The surface covered by the nanobody lay on a DED domain-containing protein from the coral Pocillopora damicornis. It comprised a helix bearing both glutamates and hydrophobic side chains, together with the end of a second helix and the loop leading out of it.

The target sequence was: MAQSTPPPNISLPARNTAEFNAFLAKIADQITEEELEEMKFLCDRSQTNNSLPRGKLHAIINPREFLSFLRHHDKICLEDVSYLLWLLRNVGRSELAASVEEQDT

The starting nanobody, numbered sequentially along its chain, was: EVQLVESGGGVVQPGGSLRLSCVASRITFSGRVVAWYRQTPGNQRDWLATITIEDNQIYADSVKGRFTVSRDNAKNTVYLQMNSLRPEDTALYYCRDRNGNYWGQGTLVTVSS

Computed backbone of the complex, before any changes:
Amino acid sequence: MAQSTPPPNISLPARNTAEFNAFLAKIADQITEEELEEMKFLCDRSQTNNSLPRGKLHAIINPREFLSFLRHHDKICLEDVSYLLWLLRNVGRSELAASVEEQDT
Amino acid sequence: EVQLVESGGGVVQPGGSLRLSCVASRITFSGRVVAWYRQTPGNQRDWLATITIEDNQIYADSVKGRFTVSRDNAKNTVYLQMNSLRPEDTALYYCRDRNGNYWGQGTLVTVSS
């Protein structure tokens, strides 16, 4: 009896890392290369305590990596995506920010 | 209707300077993200510089240190100051309102030796 079986359809709310990462990937696929560079710049200029490793930040070349990086360094999480919203608005993606707010309900 | 009109393009020698202007009508640039791009024939548009809603100035590596983006809200105008121009800077230059996705028609810059 080594196989785990998912529980039946139980109405427990489930929030987990995989669902959040899938959400971030969906957002990342809508970010352009110039928006990524703008967001990286804003991250670098906005930090006051060097909480984000600059060498790693500057080496990021795709948006999925970028959002993963922010999550790994506690800039965004399931409970608080306000930093992502600030970035999106500052690069002119207010419509995408609104979409993120709806998912954050 | 919304219009963005670029001006200030022309012919300049290498090492010279030009200042491009982008004037908006029917929208207010205050509180908007505005960016500059350029395009050569047969190539994709290249992003150059962005001015954010908080007036942070962000540059592509190819123009950093040579180009400066700025905003004058009283004139509803965004500028691109281009210094130390090179033949490789020859292109059609566009401004774009990133919030509404409006483009200008472009202004031609030719850098010739």
């Amino acid at each position: 009896m080594a196989q785990s079986t998912p529980p039946p359809n139980i109405s427990l709310p489930a929030r987990n890392t995989a669902e959040f990462n899938a959400f971030l990937a969906k957002i990342a696929d809508q970010i352009t290369e110039e928006e990524l560079e703008e967001m990286k710049f804003l991250c670098d200029r906005s930090q006051t305590n060097n909480s984000l490793p600059r060498g790693k930040l500057h080496a990021i070349i795709n948006p999925r990596e970028f959002l993963s990086f922010l999550r790994h360094h506690d800039k965004i999480c399931l409970e608080d995506v306000s930093y992502l919203l600030w970035l999106l608005r500052n690069v002119g993606r207010s419509e995408l920010a609104a979409s993120v707010e709806e998912q954050d309900t | 209707e919304v219009q963005l009109v670029e001006s200030g393009g022309g012919v300049v020698q290498p090492g010279g300077s030009l200042r491009l202007s982008c004037v908006a009508s029917r929208i207010t640039f205050s509180g908007r993200v505005v960016a500059w791009y350029r395009q050569t024939p047969g190539n994709q548009r290249d992003w150059l510089a962005t001015i954010t809603i908080e007036d942070n100035q962000i540059y592509a590596d190819s123009v950093k240190g040579r180009f400066t983006v700025s905003r004058d809200n009283a004139k509803n105008t965004v500028y691109l100051q281009m210094n130390s121009l090179r033949p490789e800077d020859t292109a059609l230059y566009y401004c774009r309102d990133r919030n509404g996705n409006y483009w200008g028609q472009g202004t031609l810059v030719t850098v010739s030796s």

All structures were computer models, and effects on binding were predicted from them rather than measured.

In the starting design, which was the initial reference, the binder's Tyr37, Trp47 and Arg96 engaged target Glu34, while its Trp47, Thr50 and Arg98 made polar contacts with target Glu38. Binder Ile58 covered the target's Phe41 and Leu42. Each variant was built from the reference, the best design up to that point, and compared with it.

The V33D substitution altered a CDR1 valine that rested against target Val91 and Gly92. The variant was predicted to bind worse. No reliable pose emerged, but a carboxylate would probably be costly to strip of water beside a nonpolar side chain.

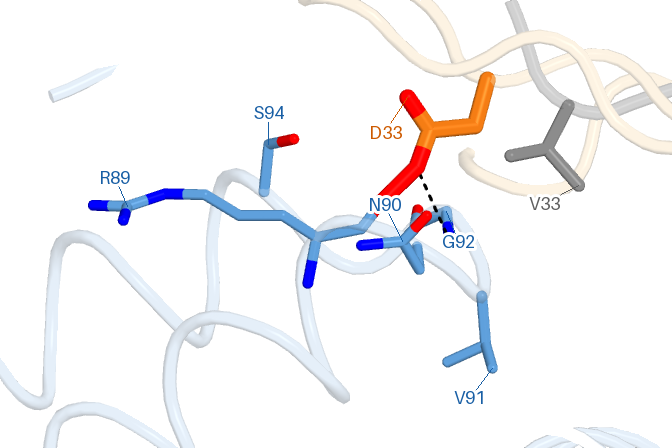
V33D, with the old side chain in gray, the new one in orange, and target Arg89, Asn90, Val91, Gly92 and Ser94 in blue. In every panel, a dashed line is a polar contact in that particular model; only those that persist from model to model count as bonds in the text.

V33H, E54D and I58F together replaced the same valine, a CDR2 glutamate hydrogen-bonded to target Trp86, and the isoleucine lying over target Glu38, Phe41 and Leu42. This combination was predicted to weaken binding. The binder could not be placed with confidence; the larger rings may have crowded the interface, although no single substitution could be blamed.

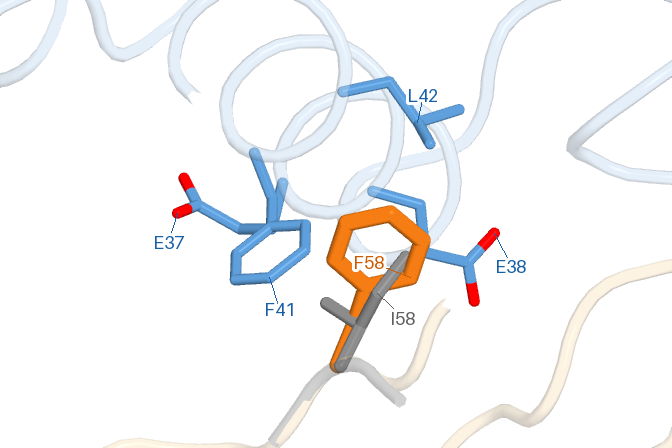
I58F beside target Glu37, Glu38, Phe41 and Leu42.

Another variant combined T52W, E54S and N56M in CDR2, where Thr52 had grazed target Asn90, Glu54 had bonded to target Trp86 and Asn56 had leaned on target Leu42. It was predicted to bind worse. Without a dependable pose, the bulk of tryptophan remained only one possible cause.

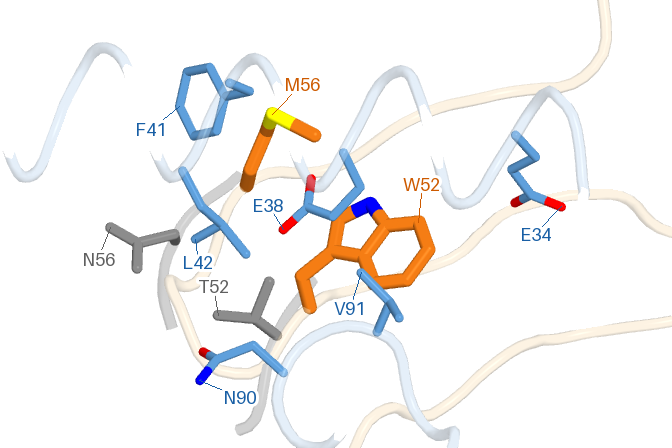
T52W and N56M with target Glu34, Glu38, Phe41, Leu42, Asn90 and Val91.

In CDR3, R98K exchanged an arginine that formed salt bridges with target Glu35 and Glu38 and a hydrogen bond to the backbone of target Val91. The substitution was predicted to strengthen binding, and this variant became the reference. Lys98 kept the links to Glu38 and Val91 but paired with target Glu34 in place of Glu35. Its compact charged group may have fitted better among the glutamates in this version of the interface.

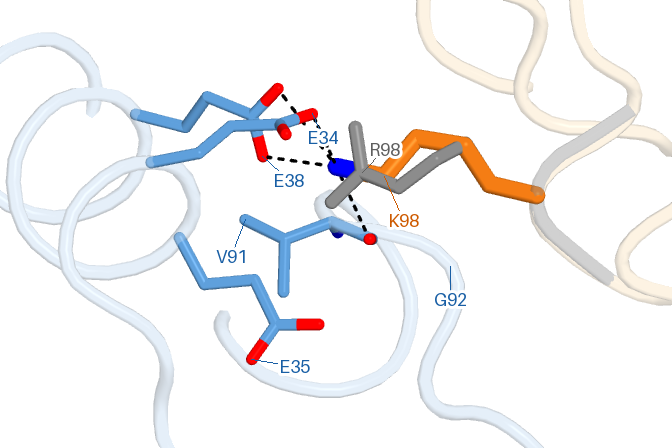
R98K among target Glu34, Glu35, Glu38, Val91 and Gly92.

T52L replaced a threonine that, in the new reference, lay against target Asn90 and hydrogen-bonded to it. The variant was predicted to bind far worse, and its position on the target was uncertain. Leucine lacks a hydroxyl, so in this background the hydrogen bond was presumably lost without compensation.

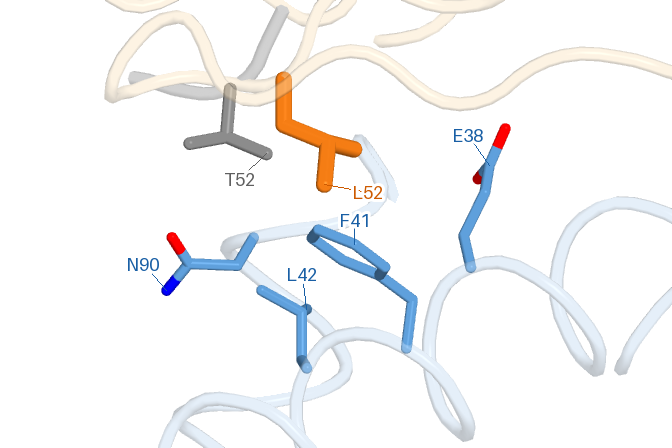
T52L near target Glu38, Phe41, Leu42 and Asn90.

With K98T, threonine took the place of the lysine that bridged target Glu34 and Glu38 and reached the Val91 backbone. This was predicted to weaken binding greatly. No trustworthy pose was obtained, but a short, neutral side chain cannot form salt bridges, which suggested that this acidic site needed a long, positively charged one.

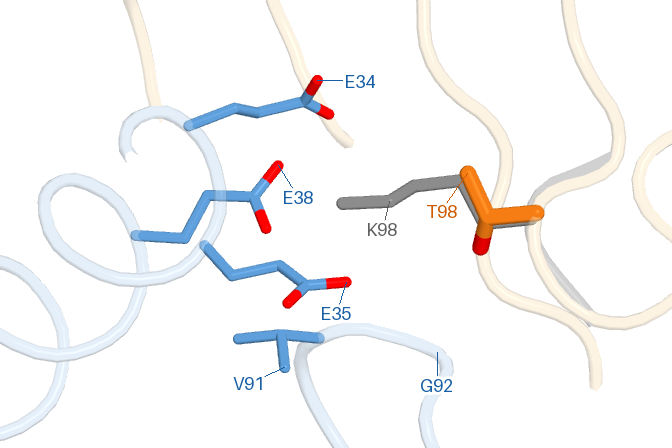
K98T with target Glu34, Glu35, Glu38, Val91 and Gly92.

Further along CDR3, N101L changed an asparagine that made no consistent contact with the target. The resulting nanobody was predicted to bind worse. Leucine made none either, so the contacts did not explain the difference.

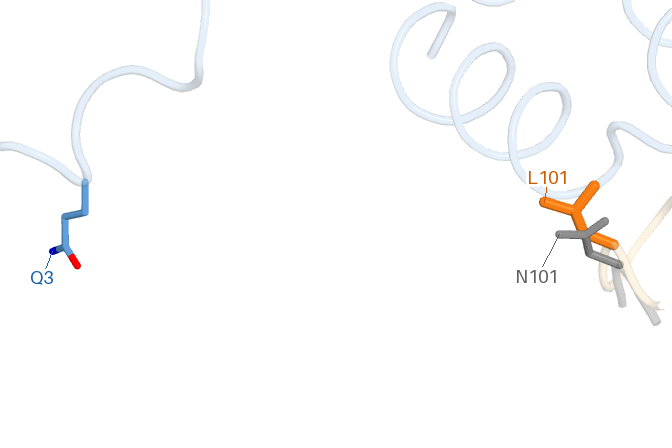
N101L and target Gln3.

The neighbouring binder glycine, likewise without a lasting target contact, was replaced in G100H. Weaker binding was predicted. The histidine found no partner on the target, and any effect may have been indirect, since glycine permits loop conformations that other residues disfavor.

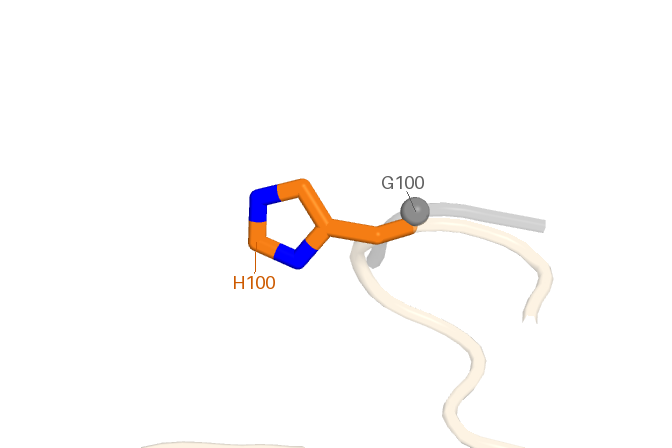
G100H, with no target residue near enough to be drawn.

N99K placed lysine where an asparagine had only brushed target Gly92 and Ser94. The variant was predicted to bind much worse and had no well-defined pose. Positive charge may have been unwelcome at this target loop, which carries its own arginine between those residues.

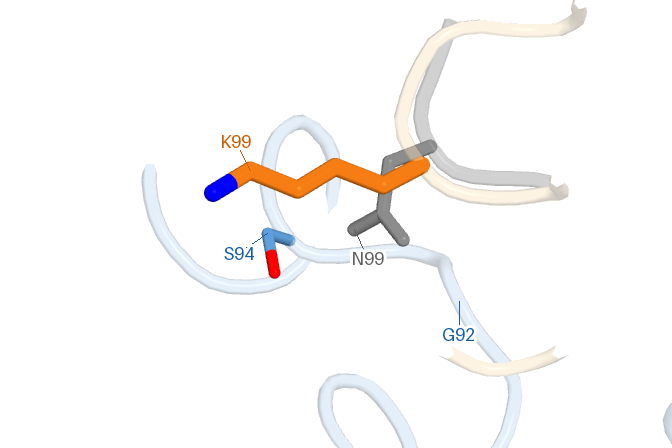
N99K beside target Gly92 and Ser94.

T52L, K98R and N99Q were then made together. In the reference, Thr52 bonded to target Asn90, Lys98 engaged target Glu34, Glu38 and Val91, and Asn99 skimmed target Gly92 and Ser94. The combination was predicted to bind better, and all three substitutions were carried forward.

Leu52 now nestled against target Glu38, Leu42 and Val91. Arg98 held target Glu38 and the Val91 backbone, and Gln99 lay on target Gly92. Elsewhere, binder Trp47, Ile53 and Asn56 gained packing against target Glu37, Asn90 and Phe41, respectively. Binder Val33 and Tyr37 ceased to pack against target Gly92 and Glu34, respectively, and Trp47 lost its hydrogen bond to target Glu38. Broader packing plausibly outweighed these losses. Because T52L alone had been strongly unfavorable, the fit of leucine appeared to depend on one or both CDR3 changes.

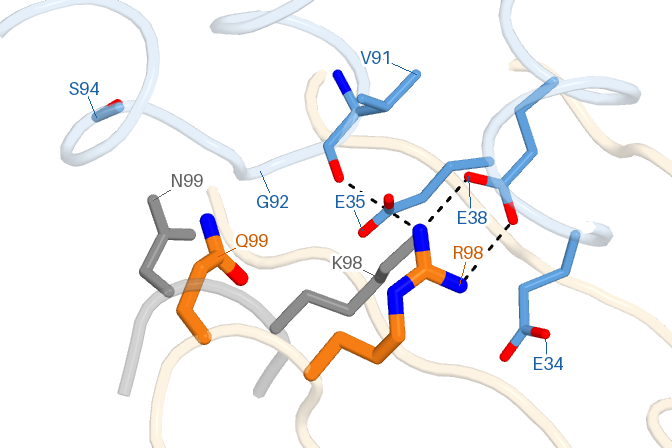
K98R and N99Q with target Glu34, Glu35, Glu38, Val91, Gly92 and Ser94.

V33S substituted serine for the valine that still touched target Val91. It was predicted to weaken binding sharply. Ser33 kept no steady contact and the binder shifted: its Thr50 traded target Glu38 for a hydrogen bond to Glu34, its Leu52 moved from target Glu38 to Phe41, and its Trp47 met target Glu33. The valine therefore seemed to be a small hydrophobic anchor that held the interface in register.

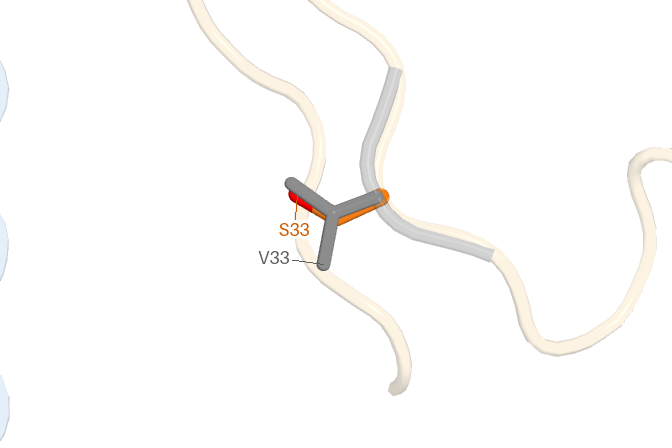
V33S, with no target residue close enough to appear.

I58V shortened the CDR2 isoleucine, which by then lay across target Glu37, Glu38 and Phe41. This variant was predicted to bind better and became the reference. Val58 retained Glu38 and Phe41 while releasing Glu37, and binder Tyr37 regained its packing against target Glu34. Removing a single carbon may have let the framework settle against the helix while preserving a branched, nonpolar contact.

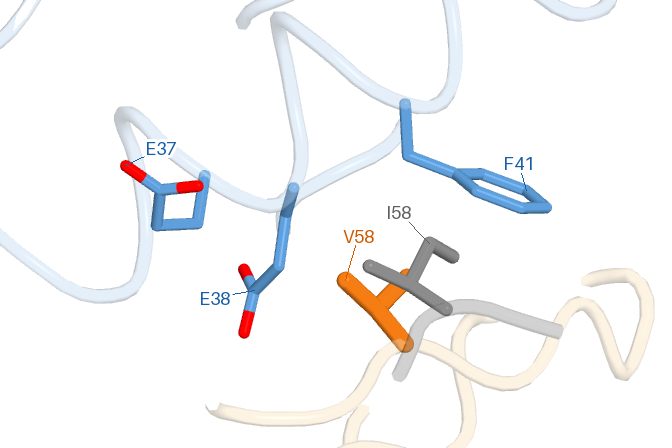
I58V against target Glu37, Glu38 and Phe41.

In L52K, lysine replaced the leucine resting on target Glu38 and Leu42. Binding was predicted to be far weaker, and no convincing pose was found. Despite the nearby glutamate, the site probably offered mainly nonpolar packing, in which a charged amine would be hard to bury.

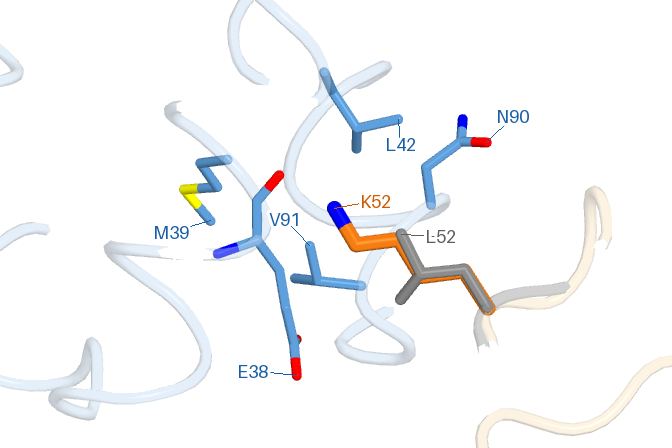
L52K with target Glu38, Met39, Leu42, Asn90 and Val91.

R98F put an aromatic ring in place of the arginine linked to target Glu38 and the Val91 backbone. The variant was predicted to bind far worse. Its contacts could not be established, but phenylalanine can supply neither the salt bridge nor the side-chain hydrogen bond, implying that size was no substitute for charge here.

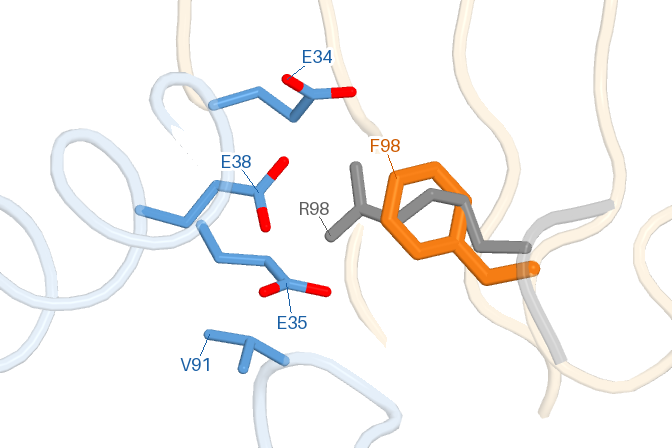
R98F near target Glu34, Glu35, Glu38 and Val91.

I53T, E54L and Q99R jointly altered an isoleucine packed against target Asn90, a glutamate in marginal contact with that residue, and the glutamine on target Gly92. Together they were predicted to weaken binding severely, leaving the pose unresolved. The positive charge at binder position 99 recalled N99K, although either CDR2 substitution could also have contributed.

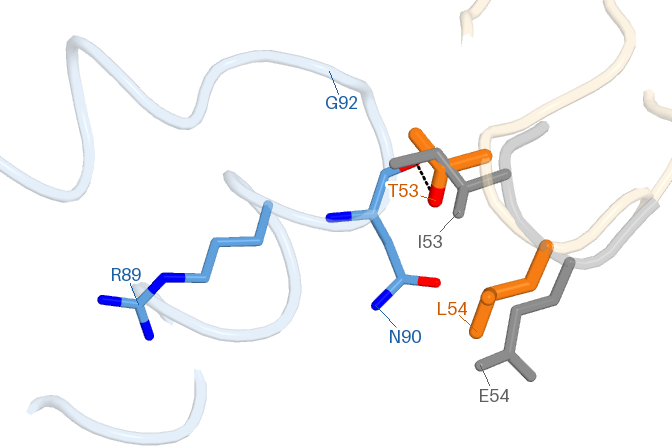
I53T and E54L beside target Arg89, Asn90 and Gly92.

G31L, L52T and I53T changed a CDR1 glycine with no regular target contact, the leucine on target Glu38 and Leu42, and the isoleucine on target Asn90. This variant was predicted to bind much worse and could not be positioned reliably. The smaller, more polar threonines may have eroded CDR2 packing, but their effect could not be separated from the loss of the glycine.

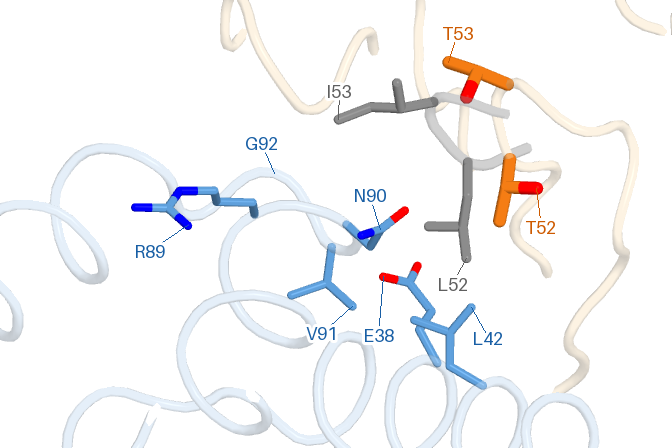
L52T and I53T with target Glu38, Leu42, Arg89, Asn90, Val91 and Gly92.

V58L, R98K and N101H replaced the valine on target Glu38 and Phe41, the arginine bound to target Glu38 and Val91, and an asparagine without a stable target partner. The set was predicted to weaken binding greatly, and no credible pose was available to show why. Lysine had been favorable earlier, so either its value depended on its surroundings or the other substitutions outweighed it.

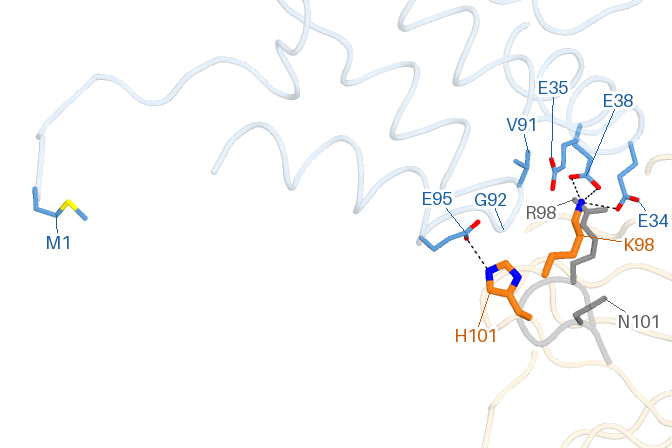
R98K and N101H with target Met1, Glu34, Glu35, Glu38, Val91, Gly92 and Glu95.

The best design overall was thus the reference established by I58V. It differed from the start by T52L, I58V and N99Q, position 98 having returned to arginine. Its interface was modelled with confidence, and it was predicted to bind far better than the starting nanobody.

Its sequence was: EVQLVESGGGVVQPGGSLRLSCVASRITFSGRVVAWYRQTPGNQRDWLATILIEDNQVYADSVKGRFTVSRDNAKNTVYLQMNSLRPEDTALYYCRDRQGNYWGQGTLVTVSS

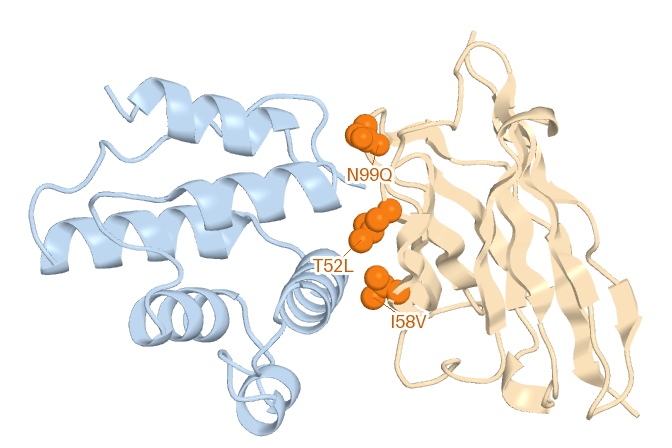
The whole final complex, with the target in pale blue, the binder in pale orange and the side chains that differ from the start as orange spheres.

Taken together, the predictions favored a binder that met the target's glutamates with precisely placed charges and hydrogen bonds. Target Glu34 was held by binder Tyr37, Trp47 and Arg96, and target Glu38 by binder Thr50 and Arg98. Of these, only position 98 was varied, and it called for a long, basic side chain able also to reach the target's Val91 backbone: lysine in the starting background, arginine in the best design.

Around this polar centre, the predictions favored moderately sized aliphatic residues, with binder Val33 on target Val91, Leu52 on target Glu38 and Leu42, Ile53 on target Asn90, and Val58 on target Glu38 and Phe41. Neutral amides lined the edges, binder Asn56 meeting target Phe41 and Arg45, and binder Gln99 meeting target Gly92. Leu52 was favorable only when introduced with Arg98 and Gln99, so these were best regarded as a set. The predictions argued against small polar or acidic residues at binder position 33, lysine at 52 or 99, uncharged residues at 98, and the replacements tried for Gly100 and Asn101, even though neither steadily touched the target.